# Fitting a nanobody to the β-sheet of NapD

A β-sheet face poses an awkward chemical problem. It offers little depth, so a binder must cover low-lying hydrophobic side chains while also satisfying the backbone groups and charged residues along the rim. The target here is such a face on the chaperone NapD from Alphaproteobacteria, and the binder is a nanobody.

Target sequence: MNSSVHIASLVVQCRPEKLGQVQTAIAAEPGTEIHAADPAGKLVVVVETATEGAITDLSFRLGHTDGVLSCNLVYHAVDDGEAAPFQGSSA

Starting nanobody: QVKLEESGGGLVQAGGSLRLSCAASGSTVSELVMGWFRQAPGKEREFVADIIGKRGYTYYADSVKGRFTIYRDNYKNTVYLQMNSLKPEDTAVYYCNANDLLRQEQYWGQGTQVTVSS

Computed backbone of the complex, before any changes:
């Protein structure tokens, strides 16, 4: 069974006056970090998950957070955890 | 304005090792997606590795997994690529890349030549 590691970045736009509340909500999410933010209410959130579906679920939850105007996936990398490379050698 | 300065390229025999460095100025490397790309003669530039987030999550191209390690030193504001078990097919110009996702801007270094002899 392959284990996967998903690393994703979400760009969150929120109302500037809600930035602190939105940062708190993001910090409460497992596997997340605020990678960058500005006072205008734009945040870059990096998340590590075991599945692609967890990224979708997070995006939905952040999109429904009070003060959030949009939440868009902008980076997604998958490490499939493939078994160690076969070292077949005819030599 | 982010500026990137690469170093550490050179000639090495197959099976050998090199460490590339990318010193950044104008922004903090932990706030950027820092990465390495490479371009062999006659080929398109291809992704090698990147590092993202304050926790330093890493991702590698399949062709280099297990042989290359990307890491950074936030104190020196520098990103490294440790290249082990080098193969002739690793021969390329290696470019440091910084991607500022907040501002949607990318920056590139000038490149450093890596040549792996058989």
């Amino acid at each position: 069974m392959n284990s996967s590691v998903h690393i994703a970045s979400l760009v969150v736009q929120c109302r500037p006056e809600k930035l602190g509340q939105v940062q708190t909500a993001i910090a409460a999410e497992p596997g997340t970090e605020i990678h960058a933010a500005d006072p205008a209410g734009k945040l870059v959130v990096v998340v590590e998950t075991a599945t692609e579906g967890a990224i979708t679920d997070l995006s939905f939850r952040l999109g429904h957070t009070d003060g959030v105007l949009s939440c868009n996936l902008v980076y997604h990398a998958v490490d499939d955890g493939e078994a160690a490379p076969f070292q077949g050698s005819s030599a | 304005q982010v500026k990137l300065e690469e170093s550490g390229g050179g000639l090495v025999q197959a099976g050998g090792s090199l460490r590339l460095s990318c010193a950044a100025s104008g922004s903090t490397v932990s706030e950027l997606v820092m990465g390495w790309f490479r371009q062999a003669p006659g080929k398109e530039r291809e992704f090698v590795a990147d590092i993202i987030g304050k926790r330093g999550y890493t991702y590698y191209a399949d062709s280099v997994k297990g042989r290359f390690t990307i890491y950074r030193d936030n104190y020196k504001n520098t990103v490294y690529l440790q290249m082990n078990s080098l193969k002739p097919e690793d021969t390329a110009v290696y470019y440091c890349n910084a991607n500022d996702l907040l501002r949607q801007e990318q920056y590139w270094g000038q490149g450093t030549q890596v040549t792996v002899s058989s």

Every structure and binding effect described here is predicted by computation, not measured.

In the starting model, the binder's CDR1 makes backbone hydrogen bonds to target H35, and CDR2 makes others to target E33. CDR2 also covers target I7, V46, E48, Y75 and A77, while CDR3 rests on target A36, A37, K42 and V44. Each variant is built on and compared with the template, meaning the best design so far.

## CDR2 and its neighbors

The first variant carries Y57→N in CDR2, and predicted affinity falls. The binder's tyrosine lies against target I7, V46 and E48, whereas the asparagine variant cannot be placed reliably. Asparagine is probably too short to span that mixed hydrophobic and acidic patch. The starting design remains the template.

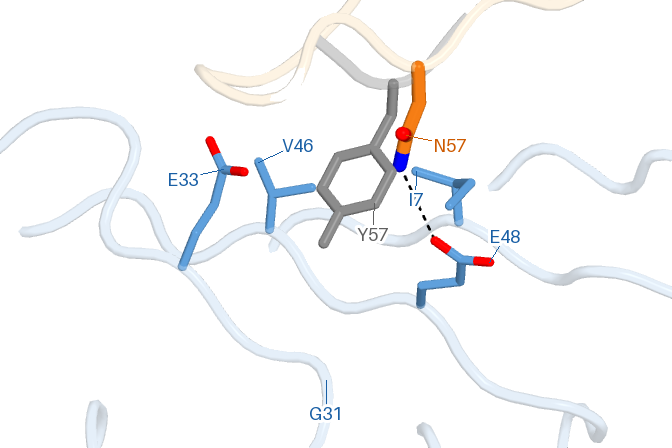
Y57→N near target I7, E33, V46 and E48, with the old side chain in gray, the new one in orange and the target's residues in blue. In every panel, a dashed line is a polar contact in that particular model; the description keeps to bonds found in a majority of the models.

Combining L32→H in CDR1 with D50→Y in CDR2 is predicted to diminish binding, so neither is kept. In the template, binder L32 only grazes target H35, and binder D50 hydrogen-bonds to target Y75. The variant has no dependable pose. A bulky ring may disrupt that hydrogen bond, but the histidine could also be responsible.

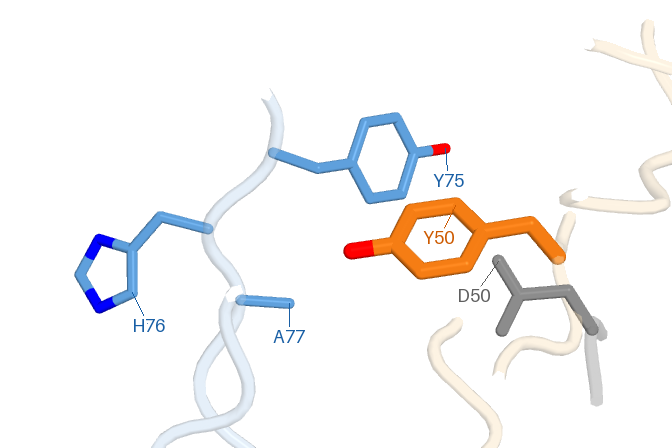
D50→Y beside target Y75, H76 and A77.

The CDR2 pair R55→Y and Y57→V is computed to be unfavorable and is set aside. Binder R55 has a backbone hydrogen bond to target E33 in the template, but the variant's placement is too uncertain to show what becomes of it. Valine, like asparagine, lacks tyrosine's reach, which may account for part of the loss.

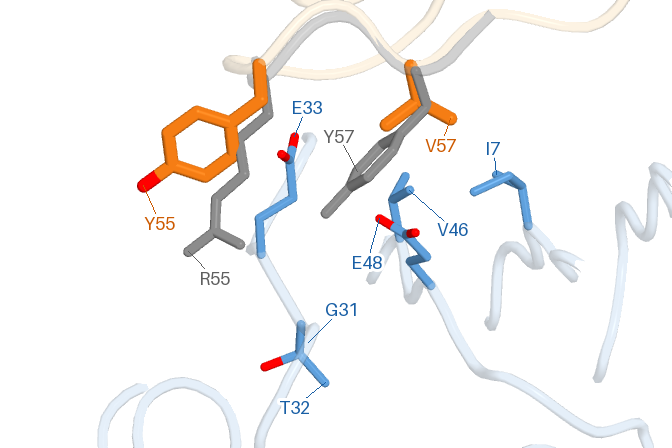
Y57→V and R55→Y, with the variant laid onto the earlier design's pose, near target I7, E33, V46 and E48.

## CDR3 and the sheet face

With V29→I in CDR1 and L101→F in CDR3, predicted affinity rises. Binder position 29 makes no lasting contact before or after. At position 101, leucine touches target V44, while phenylalanine extends to target S9, V74 and Y75 as well. A broad ring covering more of a flat surface is the likely explanation, though the two mutations are not separated here. Both enter the template.

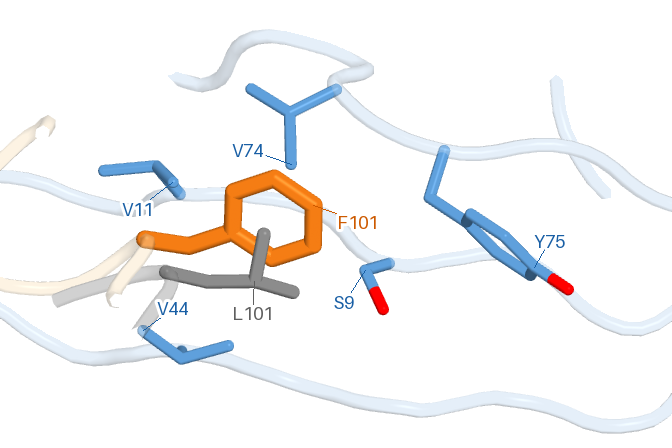
L101→F among target S9, V11, V44, V74 and Y75.

Y57→V in CDR2 together with F101→M in CDR3 is predicted to destabilize the complex severely. The binder gives up one ring over target I7, V46 and E48 and another over target S9, V44, V74 and Y75, and no convincing pose emerges. Neither short valine nor flexible methionine is likely to reproduce that coverage. The template keeps both rings.

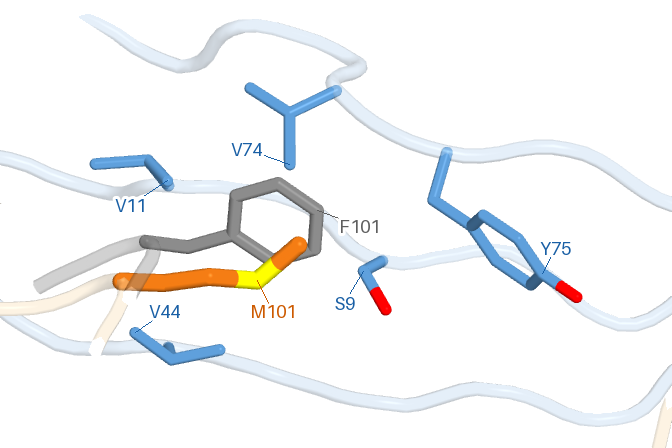
F101→M with target S9, V11, V44, V74 and Y75.

The single CDR3 mutation Q106→E makes predicted affinity fall sharply, and it is dropped. Binder Q106 has no persistent contact with the target, and the glutamate variant cannot be positioned with confidence. The contacts do not explain this loss, although an effect of the new charge on the loop is possible.

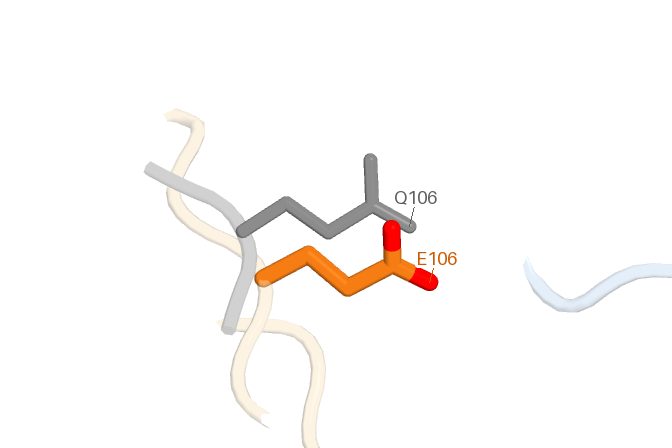
Q106→E, with no target residue close enough to be drawn.

N99→R, also in CDR3, is predicted to boost binding. The binder's asparagine has no steady partner on the target, and the arginine just brushes target Y75. So light a touch explains little, but a positive charge may suit a site bordered by acidic residues. R99 joins the template.

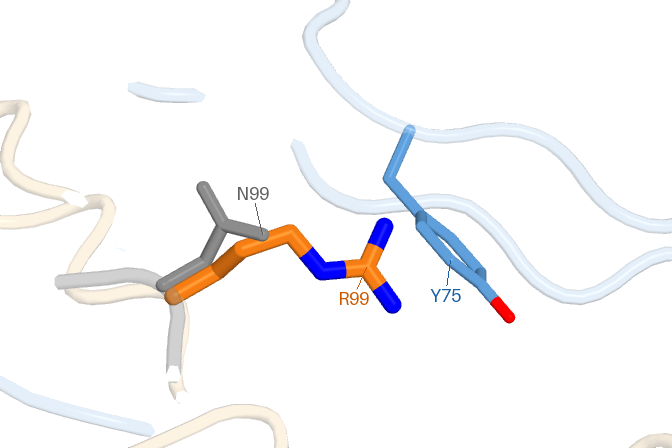
N99→R near target Y75.

Pairing S30→L in CDR1 with the CDR3 reversion F101→L is computed to be unfavorable. Binder position 30 keeps its backbone hydrogen bond to target H35, while L101 retains target V44 and V74 but lets go of S9 and Y75. Elsewhere, binder E31 gains a backbone hydrogen bond to target H35, and binder K54 trades its packing on H35 for a hydrogen bond to the backbone of target I34. The smaller footprint at 101 plausibly outweighs these additions, though L30 may contribute. The template stands.

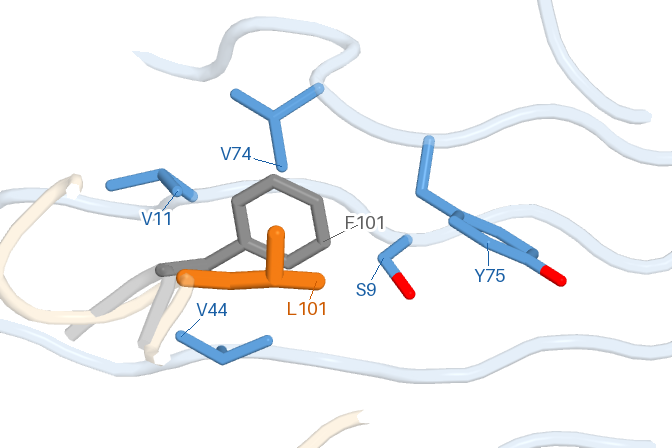
F101→L among target S9, V11, V44, V74 and Y75.

## CDR1 and the polar rim

When L32→T in CDR1 accompanies I52→N in CDR2, predicted affinity falls steeply. The binder loses its faint touch on target H35 at position 32 and settles into a different pose. Where I52 covers target V46 and Y75, N52 hydrogen-bonds to target D57 and leans on target F60. Replacing two hydrophobic side chains with polar ones probably makes the original face less attractive, and the new contacts do not appear to compensate. Neither mutation is retained.

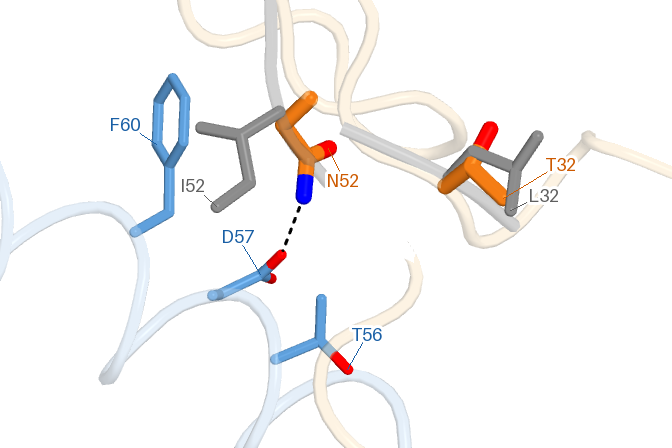
I52→N and L32→T, with the old binder laid onto the new pose, near target T56, D57 and F60.

E31→I in CDR1 with Q104→E in CDR3 is predicted to stabilize the complex greatly, and both pass into the template. Binder E31 only skims target H35 and A36, whereas I31 makes a backbone hydrogen bond to H35. Binder position 104, previously without a steady contact, now forms a salt bridge with target K42.

The pose also shifts. Binder L32 settles onto target H35 and V46, and binder V33 onto target Y75. In exchange, binder S30 and R55 lose their backbone hydrogen bonds to target H35 and E33, respectively, and binder I52 leaves target V46. In effect, a negative charge moves from a place with no clear partner to one beside a lysine, which may let CDR1 sit closer. Neither mutation can be credited alone.

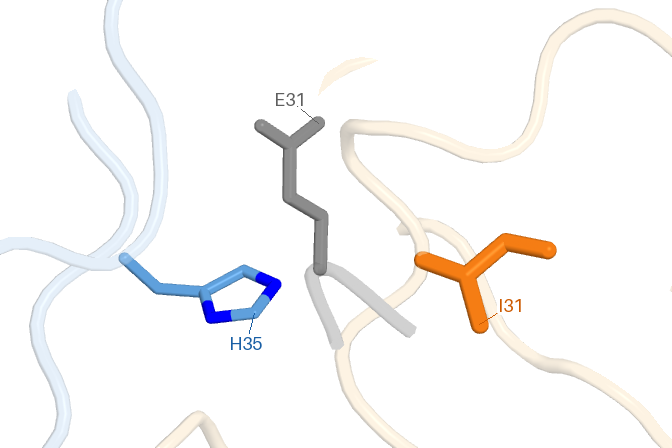
E31→I beside target H35, with the old binder laid onto the new pose.

Introducing K54→R and Y57→R in CDR2 leaves predicted affinity about level. Binder K54 lies against target E33 and makes hydrogen bonds involving the backbone at E33 and I34. R54 instead forms a salt bridge with E33, keeps the bond to I34 and engages target H35 too. At binder position 57, arginine preserves the packing on target I7 and E48 and replaces tyrosine's current hydrogen bond to E48 with a salt bridge.

Exposed ion pairs often return little more than the cost of shedding water and ordering long side chains, which may explain the tie. The template keeps K54 and Y57.

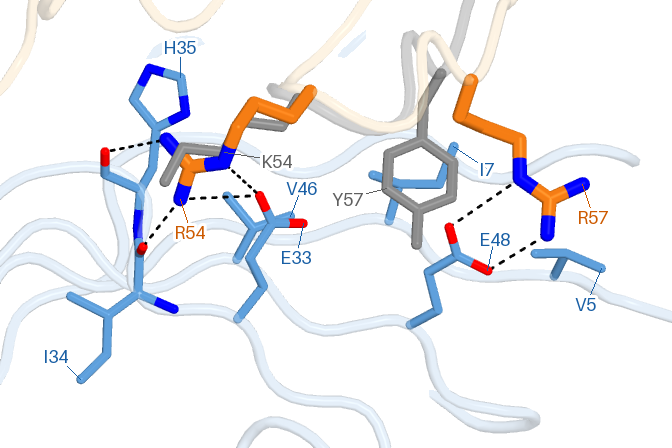
K54→R and Y57→R with target I7, E33, I34, H35, V46 and E48.

On its own, L32→Q in CDR1 is computed to be strongly unfavorable. The binder's leucine covers target H35 and V46. Glutamine keeps H35, exchanges V46 for V44 and hydrogen-bonds to target S9, while binder F101 regains contacts with target S9 and V44 that the current template lacks. Burying an amide among valines probably costs more than the hydrogen bond repays, so added contacts need not mean a better design. L32 stays.

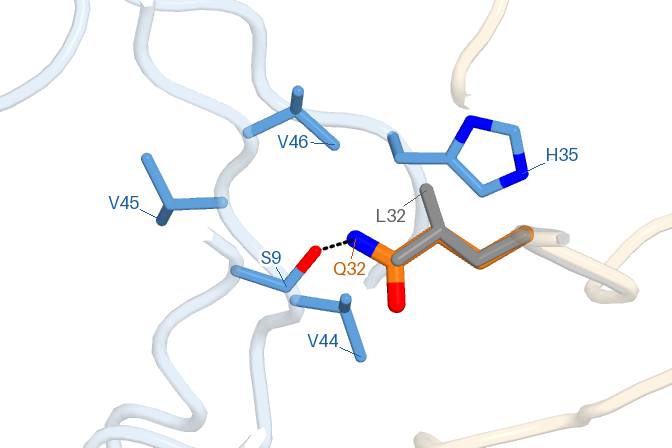
L32→Q among target S9, H35, V44 and V46.

## The loops around the hydrophobic center

Y57→L in CDR2 plus L102→F in CDR3 is predicted to diminish binding greatly. Binder L57 still touches target I7 and E48 but cannot hydrogen-bond to the glutamate. Binder F102 keeps leucine's contacts with target A36, A37, D38, K42 and V44, including the backbone hydrogen bond to K42. New salt bridges link binder R55 to target E48 and binder framework residue K65 to target D80, yet they do not rescue the variant. The missing hydroxyl, a poorer fit for the larger ring, or both may be responsible. The pair is discarded.

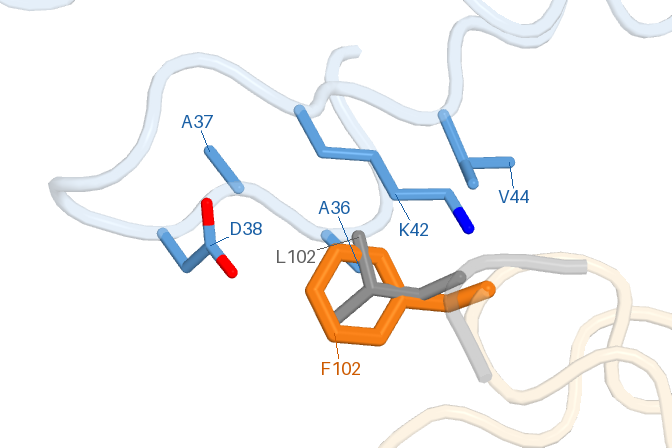
L102→F against target A36, A37, D38, K42 and V44.

With S30→K and L32→P, both in CDR1, predicted affinity drops by a wide margin. Binder position 30 stays at the fringe of target H35 and A36. Proline, like glutamine before it, contacts target H35 and V44 rather than V46, and binder F101 again picks up target S9 and V44. The repeated pattern suggests that leucine's reach to V46 matters, and proline may also strain the loop. The template is unchanged.

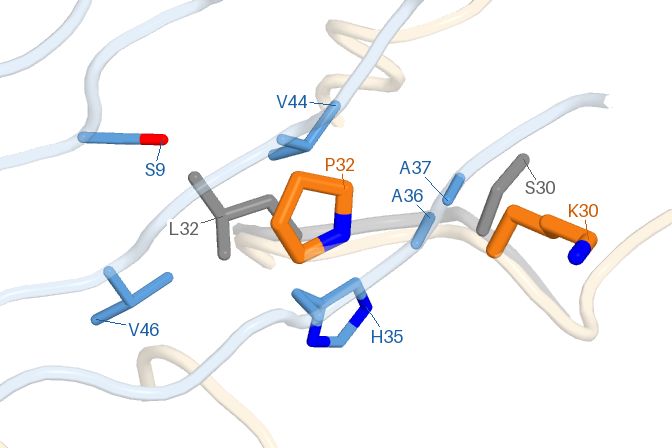
L32→P and S30→K near target S9, H35, A36, V44 and V46.

The CDR3 combination of F101→L and Q106→E is predicted to destabilize the complex markedly and is not adopted. Binder F101 rests on target V74 and Y75, whereas leucine contacts V44 and V74, and binder L32 also gains target V44. Binder position 106 still has no steady partner. Losing the contact with Y75 may hurt, but Q106→E alone carries a large predicted penalty on an earlier template, so leucine cannot be singled out.

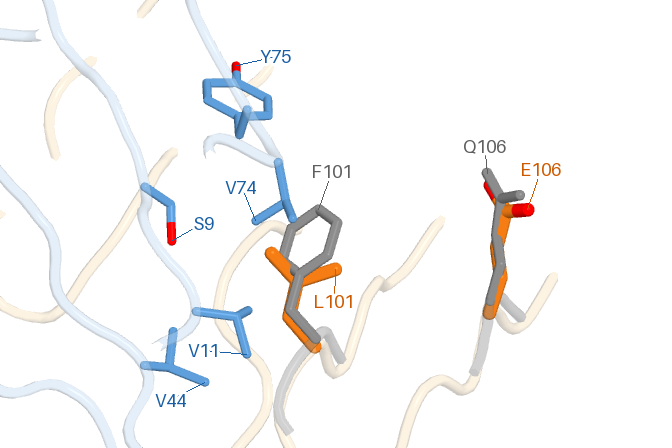
F101→L and Q106→E, shown with target S9, V11, V44, V74 and Y75.

I31→H in CDR1 and I52→M in CDR2 are together computed to be highly unfavorable. In the template, binder I31 makes its backbone hydrogen bond to target H35, and binder I52 sits against target I7 and Y75. The variant yields no trustworthy pose, so the cause is unresolved, although compact, branched isoleucines may support this arrangement better than their replacements. Both isoleucines remain.

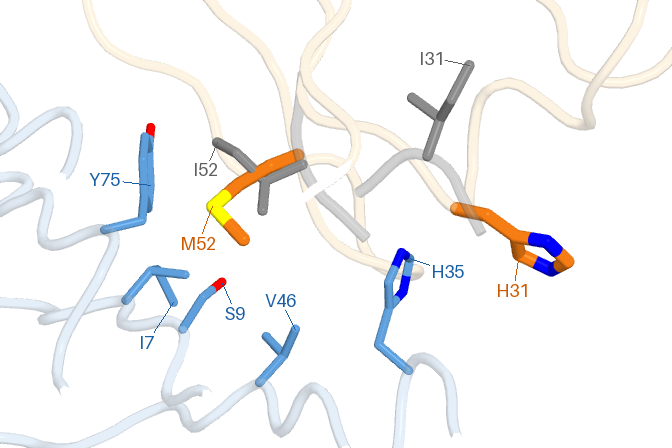
I52→M and I31→H with target I7, S9, H35, V46 and Y75.

For F101→L with R103→Y, both in CDR3, predicted affinity falls substantially. Binder L101 holds target V74 but loses Y75. Binder Y103 makes a glancing contact with target D38, where arginine has no steady one, and neighboring L102 loses its own contact with D38. The variant is rejected. Every return to leucine at 101 gives up Y75 and accompanies a predicted loss, which argues for the ring, though a second mutation is always present.

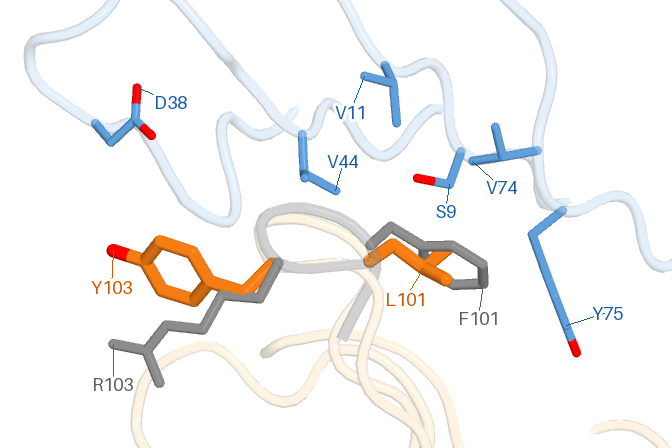
F101→L and R103→Y near target D38, V44, V74 and Y75.

R55→Q in CDR2 is computed to be roughly neutral. Both binder side chains only skirt target E33, so the arginine's charge seems to contribute little in this pose. The template retains R55.

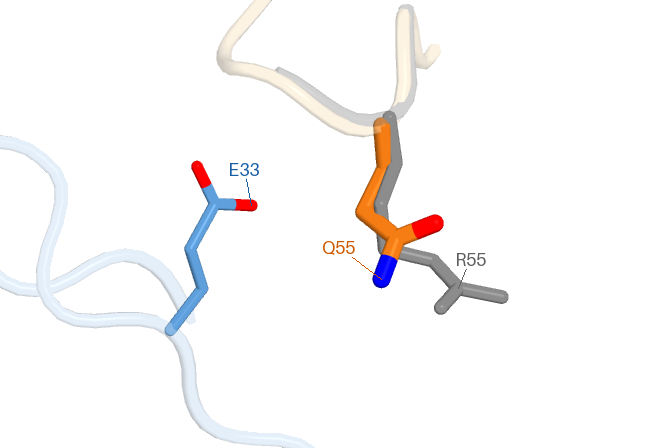
R55→Q beside target E33.

## The interface as a whole

The best design is the template carrying V29→I, E31→I, N99→R, L101→F and Q104→E. Its predicted binding is far better than that of the starting nanobody, and its interface is modelled with confidence.

Final nanobody: QVKLEESGGGLVQAGGSLRLSCAASGSTISILVMGWFRQAPGKEREFVADIIGKRGYTYYADSVKGRFTIYRDNYKNTVYLQMNSLKPEDTAVYYCNARDFLREEQYWGQGTQVTVSS

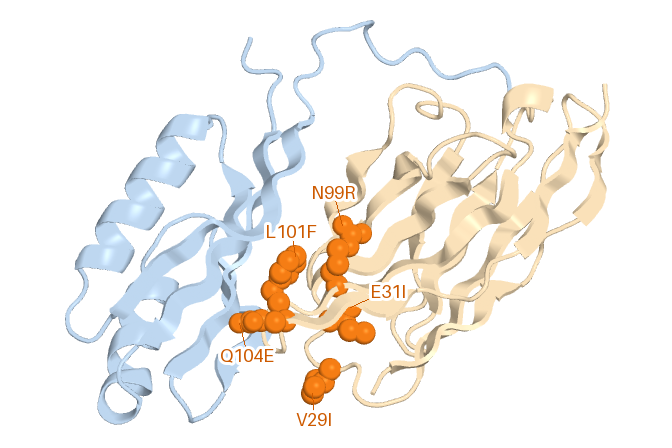
The whole final complex, with the target in pale blue, the binder in pale orange and the side chains that differ from the start as orange spheres.

The predictions favor a binder that covers the middle of this sheet with well-fitted hydrophobic side chains. Leucine at binder position 32 lies on target H35 and V46, isoleucine at 52 on target I7 and Y75, and phenylalanine at 101 on target V74 and Y75. Leucine at 102 covers the patch formed by target A36, A37, D38, K42 and V44. Of these, only L32 is tested by a single mutation. Binder V33 on target Y75 and binder Y59 on target A77 and V78 extend the cover but are never varied.

Around that center, the predictions favor specific polar partners. Binder I31, K54 and L102 make backbone hydrogen bonds to target H35, E33 and K42, respectively. Binder D50 hydrogen-bonds to target Y75, and binder E104 pairs with target K42. Binder position 57 appears to want a long side chain that both covers target I7 and bonds to target E48, as tyrosine and arginine do. Arginine is favored at binder position 99 despite little contact, while position 55 tolerates glutamine.

The predictions argue against polar residues or proline in the hydrophobic center, shorter side chains at binder position 57, loss of the ring at 101, and glutamate at 106. They also give no reason to expect an extra hydrogen bond or salt bridge to help when it comes at the expense of hydrophobic fit.